# Side-chain swaps in an antibody Fv against Ancylobacter Ivy

A loop proline, flanked by lysine and threonine, marks the site on the target, the inhibitor of lysozyme (Ivy) from Ancylobacter. All structures and binding effects here come from computation, not measurement.

Target sequence: MQAAARLALVLAVGGTLHASPTQAQGTMPARPHLYELISREPYRSTWNRLIAPVLKNDRWLKGARGVWVPLQPVALNGVRVNIYVLCKPTGCVYGKISAIFAADGHRAYGAFRNATGTQILGSPPLAEHKALLAALH

Starting antibody Fv: VH: QVQLVQSGAEVKKPGASVKVSCKASGYTFLYYLINWVRQATGQGLEWMGWITFIGGYKGYAQKFQGRVTMTRNTSISTAYMELSSLRSEDTAVYYCARTDILSETPSDEYWGQGTTVTVSS VL: QSVLTQPPSVSAAPGQKVTISCSGSSSNIENGYVSWYQQLPGTAPKLLIYDANKRLSGIPDRFSGSKSGTSATLGITGLQTGDEADYYCGTHDFSLSNGLVFGGGTKLTVL

Structure prediction before any mutation:
Amino acid sequence: MQAAARLALVLAVGGTLHASPTQAQGTMPARPHLYELISREPYRSTWNRLIAPVLKNDRWLKGARGVWVPLQPVALNGVRVNIYVLCKPTGCVYGKISAIFAADGHRAYGAFRNATGTQILGSPPLAEHKALLAALH
Amino acid sequence: QVQLVQSGAEVKKPGASVKVSCKASGYTFLYYLINWVRQATGQGLEWMGWITFIGGYKGYAQKFQGRVTMTRNTSISTAYMELSSLRSEDTAVYYCARTDILSETPSDEYWGQGTTVTVSS
Amino acid sequence: QSVLTQPPSVSAAPGQKVTISCSGSSSNIENGYVSWYQQLPGTAPKLLIYDANKRLSGIPDRFSGSKSGTSATLGITGLQTGDEADYYCGTHDFSLSNGLVFGGGTKLTVL
């Protein structure tokens, strides 16, 4: 368990609030955007399985075609974890997802909120479940 | 303080194209969505589509699919709406309206002054 | 046709009250954020009410809003001749890629 958490820290956490040298996208820390992360395996397949229950009505989730929301890494069980937050392009109030990937990229957990309510995805453990819900606020 | 300033009135012939601009002053934060809405004389408001500044995502109303193109230039905080193959029915006032994508309450809504487009032969 | 249904006109005397209805569906009004706009002749629409019942700063409290199910209502009390305008409801429709949808507008006449 604890060794897998260290692997997540190796996964390209740039770790600062300084903006990337790309587009003027605010003061996001230097880490891969969700769409970059899921452009390759195993993250692509894992993401597709995670979002499958909600994809019918929220096609923008395919390929992470939403607006990413800056969020600092959170401490879960003593390990800093990246939570990816993505909003529907028309506004976060109309669709918002939070997601955490396991260090090896083969498992993900999420929470999804839209006009019809909030759904928990991927059966997260308690700490992840709470963090995922908190990230939707 | 956010203001949206639109380009000036246009007179066009049927079959031509028009490109309306909408410049946001002040703030450089890119988490905005621009809606384009038009209103023919004596008619209601008709949504045409939206575009985001960050990411450049777009959604067009089905009625305008194939005739409308929305673009933006983030470095000058300006959105554009181009409507091609103009008809007399396209005579209207065209508005841009800006909203904050990150807001949990959609109270931060700013409208441009409108751009009159007249299509006549 | 407009996606949201409003009466085409309403009228009342100065000092009286009117209500303007807006009917929609579960893909817009019921699960969305309803806005009300006032449009005076020759001007851009002006936001009055957001999130169904919240007044924008500077809007008098004689303007009120409510929502129940797939319907929303704008209430105006103490009518003044300056309230003569077109009034629109609007919201996002989740089935239309969150496009804005509007009512057809209601012309208020103060007699």
């Amino acid at each position: 368990m604890q060794a897998a958490a260290r692997l997540a820290l190796v996964l390209a956490v740039g770790g600062t609030l300084h903006a990337s040298p790309t587009q003027a996208q605010g003061t996001m820390p230097a880490r891969p955007h969700l769409y970059e992360l899921i452009s390759r395996e195993p993250y692509r397949s894992t993401w597709n399985r995670l979002i499958a229950p909600v994809l019918k009505n929220d096609r923008w989730l395919k390929g992470a075609r939403g607006v990413w929301v800056p969020l600092q890494p959170v401490a879960l069980n003593g390990v800093r974890v990246n939570i990816y937050v993505l909003c529907k392009p028309t506004g976060c109030v109309y669709g918002k997802i939070s997601a955490i990937f396991a260090a090896d990229g083969h498992r993900a957990y999420g929470a999804f909120r839209n006009a019809t309510g909030t759904q928990i995805l991927g059966s997260p453990p308690l700490a992840e479940h709470k963090a995922l819900l908190a990230a939707l606020h | 303080q956010v203001q949206l300033v639109q380009s000036g009135a246009e007179v066009k012939k049927p079959g031509a194209s028009v490109k309306v601009s909408c410049k946001a002053s002040g703030y450089t934060f890119l988490y905005y969505l621009i809606n384009w809405v038009r209103q023919a004389t004596g008619q209601g408001l008709e949504w045409m589509g939206w575009i985001t500044f960050i990411g450049g995502y777009k959604g067009y109303a089905q009625k305008f699919q194939g005739r409308v193109t929305m673009t933006r230039n983030t470095s000058i905080s300006t959105a554009y709406m181009e409507l091609s193959s103009l008809r007399s029915e396209d005579t209207a006032v065209y508005y841009c309206a800006r909203t904050d994508i990150l807001s949990e309450t959609p109270s931060d809504e700013y409208w441009g002054q409108g751009t009159t487009v007249t299509v006549s032969s | 046709q407009s996606v949201l249904t409003q009466p085409p006109s309403v009228s009342a005397a100065p000092g009286q009250k009117v209500t303007i209805s807006c009917s929609g569906s579960s893909s817009n009004i019921e699960n969305g954020y309803v806005s009300w706009y006032q449009q005076l002749p020759g001007t851009a629409p002006k936001l009055l009410i957001y999130d169904a019942n919240k007044r924008l700063s500077g809007i008098p409290d004689r303007f009120s809003g409510s929502k129940s199910g797939t319907s929303a209502t704008l209430g105006i009390t103490g009518l003044q001749t300056g309230d003569e305008a077109d009034y629109y409801c609007g919201t996002h429709d989740f089935s239309l890629s969150n496009g804005l949808v509007f009512g057809g507008g209601t012309k208020l006449t103060v007699l």

Numbering is sequential along each chain and follows no antibody scheme. Each candidate is built on, and compared with, the best design so far, called the reference.

## Heavy-chain p.Ser103Gly

With p.Ser103Gly, predicted binding deteriorates sharply versus the reference. This CDR-H3 serine only grazes target Val93, yet the candidate has no reliable pose. The contacts do not explain the loss, though glycine may loosen the loop.

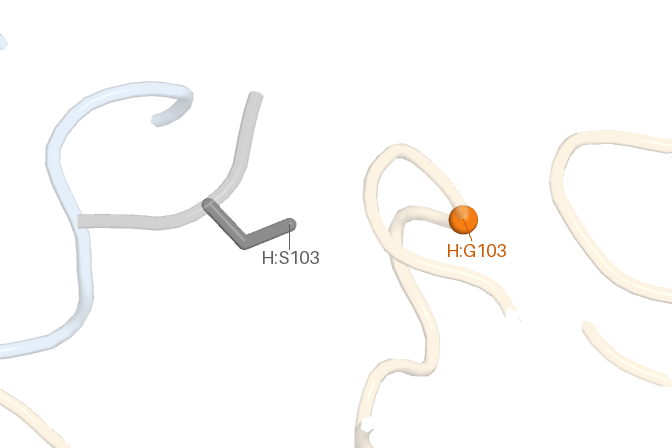
Heavy-chain p.Ser103Gly on the earlier pose, old side chain gray and new orange, with no target residue (otherwise blue) near enough to draw. Only one of the repeated predictions is pictured each time, with dashes for its possible hydrogen bonds; a bond that most other predictions lack is treated as absent in the text.

## Heavy-chain p.Trp50Ser

For the p.Trp50Ser candidate, computed binding strength shrinks greatly. The CDR-H2 tryptophan rests against target Pro89 and Thr90, whereas serine gives no convincing complex, probably because it is too small to cover them.

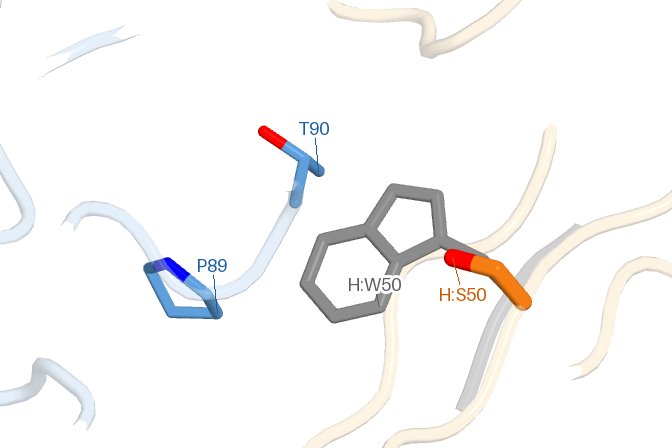
Heavy-chain p.Trp50Ser on the earlier pose, with target Pro89 and Thr90.

## Heavy-chain p.Glu104Pro and light-chain p.Ala52Ser

If the binder takes on p.Glu104Pro and p.Ala52Ser, its engagement is expected to be severely impaired. Heavy-chain Glu104 in CDR-H3 forms salt bridges with target Lys96 and Arg113, while light-chain Ala52 in CDR-L2 makes no lasting contact. The candidate cannot be placed confidently. Proline may distort the loop, but neither swap is tested alone.

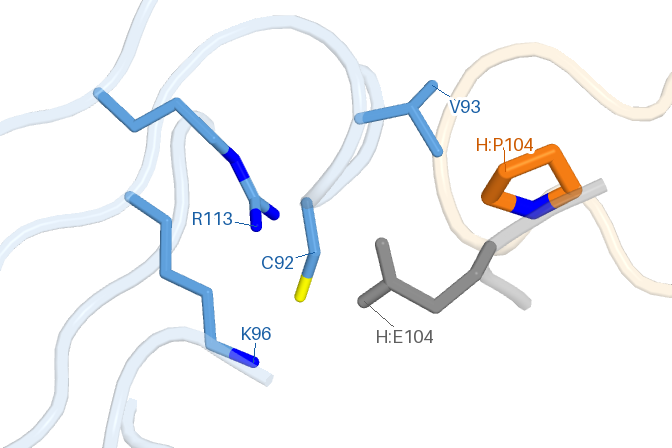
Heavy-chain p.Glu104Pro on the earlier pose, with target Cys92, Val93, Lys96 and Arg113.

## Heavy-chain p.Trp50Tyr and p.Ile101Phe

With p.Trp50Tyr and p.Ile101Phe, modelled binding deteriorates steeply. Heavy-chain Ile101 in CDR-H3 meets target Val67 and shares a backbone hydrogen bond with target Cys92. No dependable pose remains: phenylalanine may crowd that pairing, or tyrosine may cover target Pro89 and Thr90 less well than tryptophan.

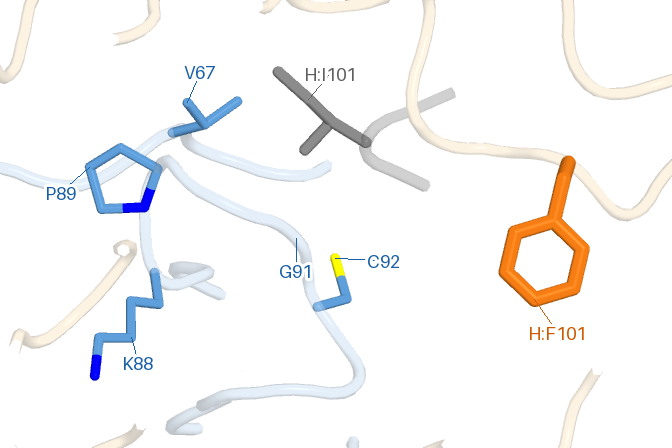
Heavy-chain p.Ile101Phe on the earlier pose, with target Val67, Gly91 and Cys92.

## Heavy-chain p.Glu104Lys

For the p.Glu104Lys candidate, predicted binding strength grows, and it becomes the reference. The salt bridges to target Lys96 and Arg113 disappear, the pose shifts, and lysine merely brushes target Val93 and His137. Those bridges therefore appear dispensable, although the faint new contacts do not account for the gain.

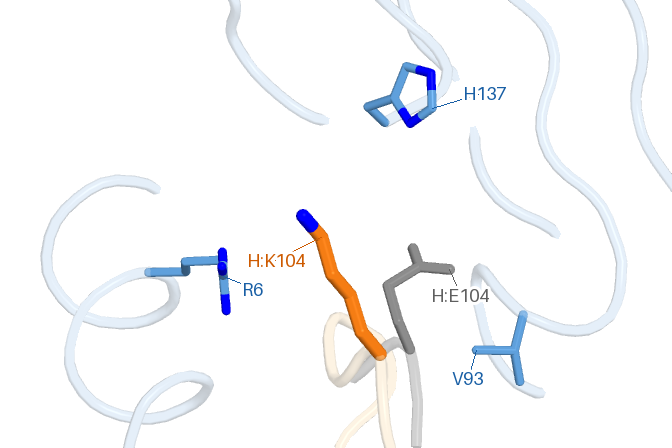
Heavy-chain p.Glu104Lys on the new pose, with target Arg6, Val93 and His137.

## Heavy-chain p.Leu33Gln

If the binder adopts p.Leu33Gln, its engagement is predicted to be greatly impaired. The CDR-H1 leucine lies against target Thr90, and glutamine leaves the placement uncertain. Burying a polar amide at this contact is plausibly costly.

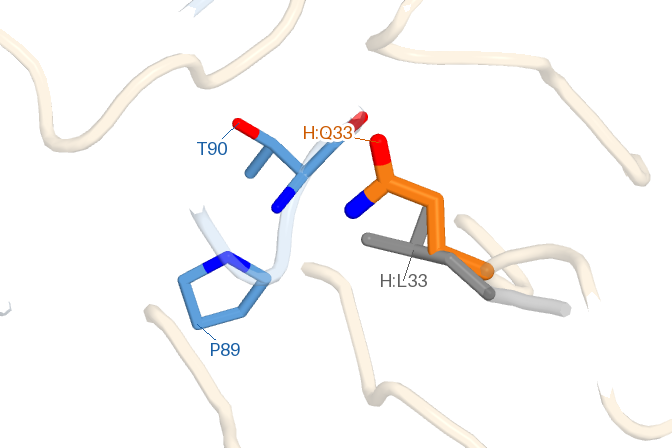
Heavy-chain p.Leu33Gln on the earlier pose, with target Pro89 and Thr90.

## Heavy-chain p.Tyr57Leu and p.Ile101Thr

With p.Tyr57Leu and p.Ile101Thr, computed binding falls far below the reference. The CDR-H2 tyrosine spans target Arg65, Gly66 and Pro89, and the isoleucine meets target Val67 and Cys92. No credible pose emerges, perhaps through losing the flat ring, the nonpolar bulk of isoleucine, or both.

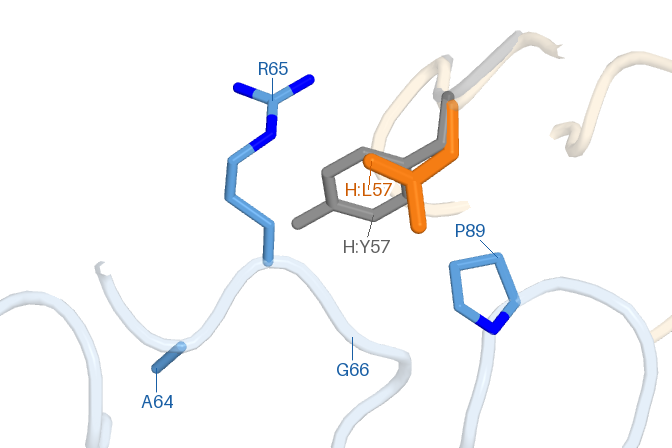
Heavy-chain p.Tyr57Leu on the earlier pose, with target Arg65, Gly66 and Pro89.

## Heavy-chain p.Thr52Arg and p.Asp108Tyr

For the candidate with p.Thr52Arg and p.Asp108Tyr, modelled binding strength shrinks drastically. The CDR-H2 threonine sits against target Pro89, while the CDR-H3 aspartate has no consistent partner. The new complex is poorly defined. Arginine may be too long here, but an indirect effect of tyrosine is also possible.

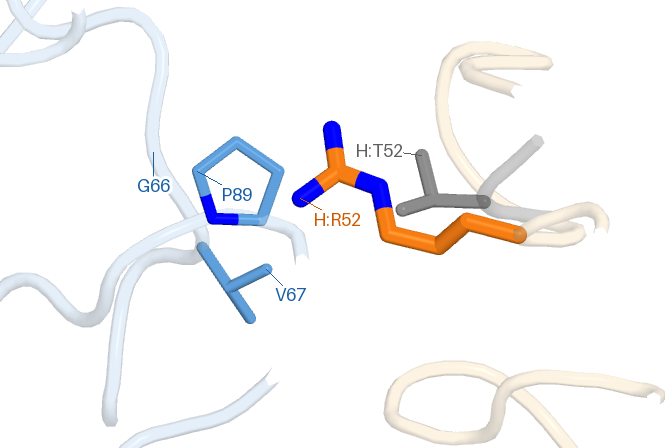
Heavy-chain p.Thr52Arg, with target Gly66, Val67 and Pro89.

## Heavy-chain p.Phe29Met and p.Tyr31Lys

If CDR-H1 takes on p.Phe29Met and p.Tyr31Lys, engagement is expected to suffer badly. In the reference, both rings contact target Leu11, and the tyrosine also reaches target Val67. The candidate lacks a trustworthy pose, suggesting that flexible side chains replace one or both rings poorly.

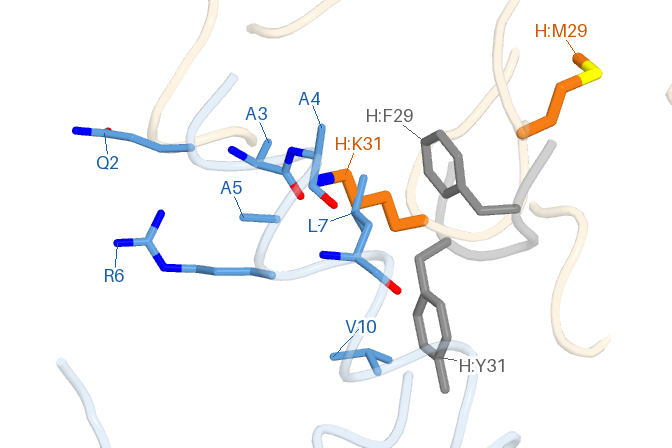
Heavy-chain p.Phe29Met and p.Tyr31Lys on the earlier pose, with target Gln2 through Leu7 and Val10.

## Heavy-chain p.Asp100Tyr and light-chain p.Phe94Leu

With p.Asp100Tyr and p.Phe94Leu, predicted binding deteriorates severely. The CDR-H3 aspartate makes no stable target contact, while the CDR-L3 phenylalanine leans on target Tyr94 and Ala115. The candidate has no clear placement. A bulky tyrosine could reshape CDR-H3, but the effects cannot be separated.

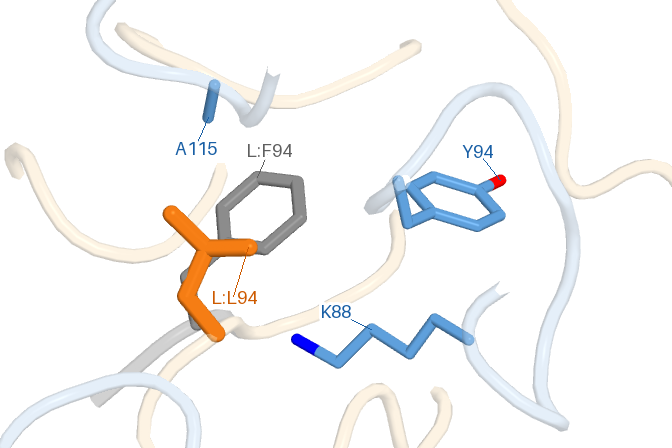
Light-chain p.Phe94Leu on the earlier pose, with target Lys88, Tyr94 and Ala115.

## Light-chain p.Tyr33Phe and p.Phe94Glu

For the candidate with p.Tyr33Phe and p.Phe94Glu, computed binding strength grows, and both swaps enter the reference. The CDR-L1 ring still meets target Val93 and Tyr94 without its hydroxyl. Glutamate gives up the packing against target Tyr94 and only skims Ala115.

As the pose shifts, heavy-chain Pro106 reaches target Val93. Light-chain Asn98 gains a hydrogen bond to target Thr90 and trades packing against target Lys88 for Tyr94. This rearrangement may underlie the gain, which cannot be assigned to either swap.

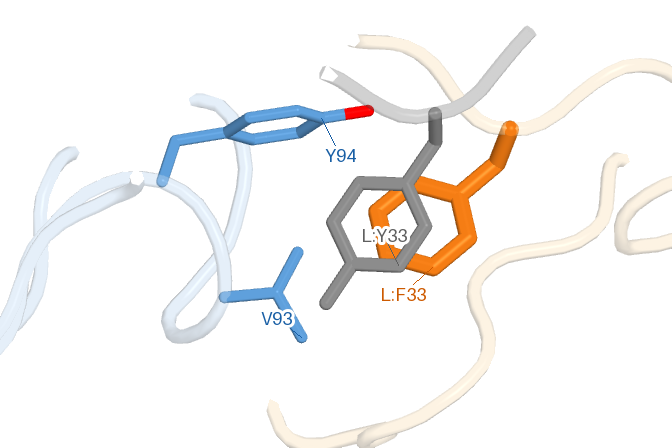
Light-chain p.Tyr33Phe, with target Val93 and Tyr94.

## Heavy-chain p.Tyr57Phe and light-chain p.Asn98Asp

If the binder takes on p.Tyr57Phe and p.Asn98Asp, its engagement is predicted to be enhanced, so both swaps carry forward. Phenylalanine loses the hydrogen bond to the target Gly66 backbone, but adds target Val67 and Trp68 to its packing against Arg65, Gly66 and Pro89.

In CDR-L3, aspartate replaces hydrogen bonds to target Lys88 and Thr90 with a salt bridge to Lys88, and lies against both residues. Its contact with target Tyr94 lapses, as does that of heavy-chain Pro106 with target Val93. Broader ring packing, charge pairing or both could explain the improvement.

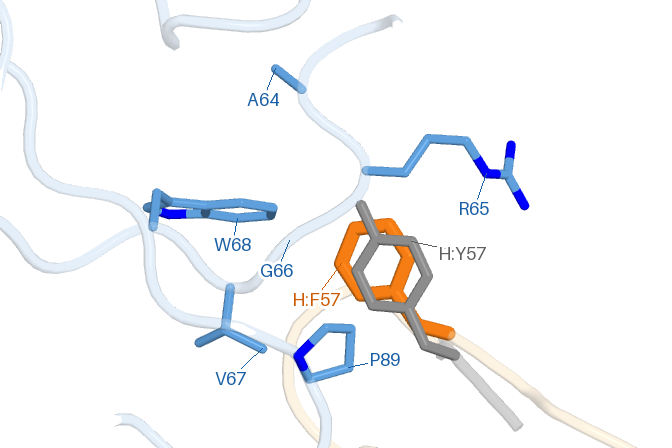
Heavy-chain p.Tyr57Phe, with target Arg65, Gly66, Val67, Trp68 and Pro89.

## Light-chain p.His92Tyr and p.Glu94Phe

With p.His92Tyr and p.Glu94Phe in CDR-L3, modelled binding deteriorates greatly. Tyrosine keeps histidine's packing against target Thr90 and Tyr94 but loses its hydrogen bond to the latter. Phenylalanine reaches target Tyr94, where glutamate has no persistent contact.

The pose moves, taking heavy-chain Leu33 from target Thr90 to Pro89. Heavy-chain Tyr31 slides from target Val67 onto Trp68 and Pro70, losing its hydrogen bond to the Trp68 backbone. Because earlier references tolerate this phenylalanine, losing histidine is the likelier cause, though that swap is not isolated.

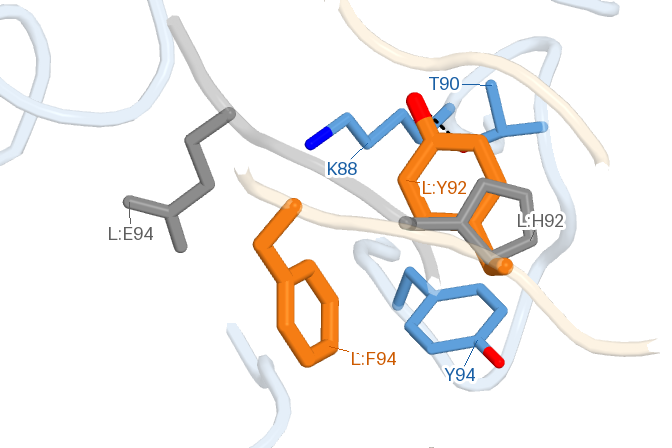
Light-chain p.His92Tyr and p.Glu94Phe, with target Lys88, Thr90 and Tyr94.

## Heavy-chain p.Phe57Thr and light-chain p.His92Ser

For the candidate with p.Phe57Thr and p.His92Ser, expected binding strength shrinks dramatically, and no reliable pose results. Threonine probably cannot match the ring's coverage of target Arg65 through Trp68 and Pro89, and serine may be too short to hydrogen-bond with target Tyr94.

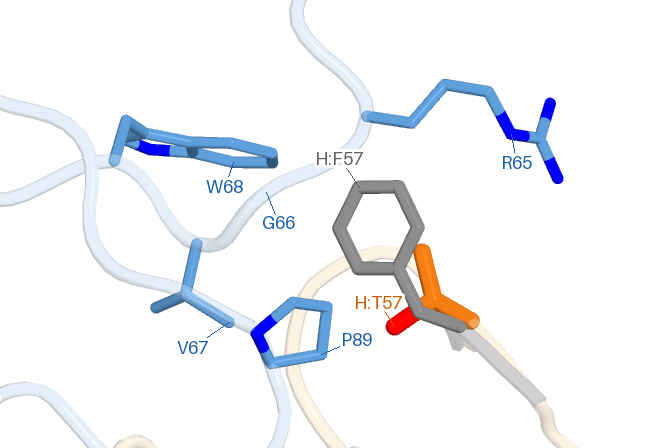
Heavy-chain p.Phe57Thr on the earlier pose, with target Arg65 through Trp68 and Pro89.

## The resulting design

The best design combines heavy-chain p.Tyr57Phe and p.Glu104Lys with light-chain p.Tyr33Phe, p.Phe94Glu and p.Asn98Asp. Its predicted binding is far better than that of the starting Fv, and its interface is modelled with moderate confidence.

Final sequence: VH: QVQLVQSGAEVKKPGASVKVSCKASGYTFLYYLINWVRQATGQGLEWMGWITFIGGFKGYAQKFQGRVTMTRNTSISTAYMELSSLRSEDTAVYYCARTDILSKTPSDEYWGQGTTVTVSS VL: QSVLTQPPSVSAAPGQKVTISCSGSSSNIENGFVSWYQQLPGTAPKLLIYDANKRLSGIPDRFSGSKSGTSATLGITGLQTGDEADYYCGTHDESLSDGLVFGGGTKLTVL

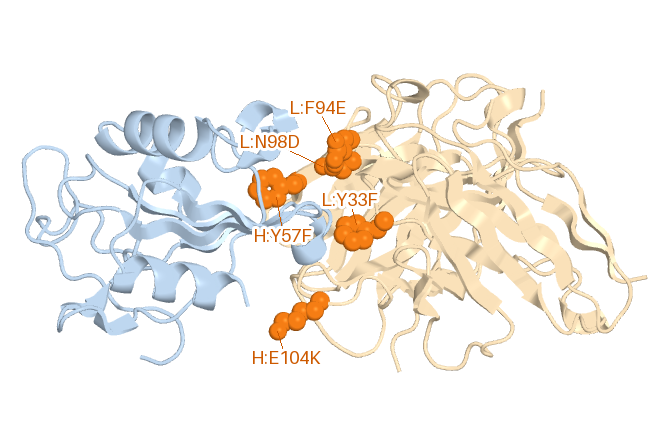
The final complex, target pale blue and binder pale orange, with side chains that differ from the start as orange spheres.

## What this target wants

The predictions favor close, largely nonpolar cover of target Pro89 and Thr90, supplied by heavy-chain Trp50, Leu33 and the small Thr52. Around target Val67 they favor rings at heavy-chain positions 31 and 57, plus the aliphatic heavy-chain Ile101, whose backbone pairs with target Cys92. On the light chain, they favor a ring at position 33 and a hydrogen-bonding histidine at 92 facing target Tyr94, with aspartate at 98 opposite target Lys88. Many of these preferences rest on paired swaps.

Light-chain position 94 need not be aromatic, and heavy-chain position 104 fares better with lysine than with salt-bridging glutamate. The clearest things to avoid, each tested alone, are serine at heavy-chain position 50, glutamine at 33 and glycine at 103.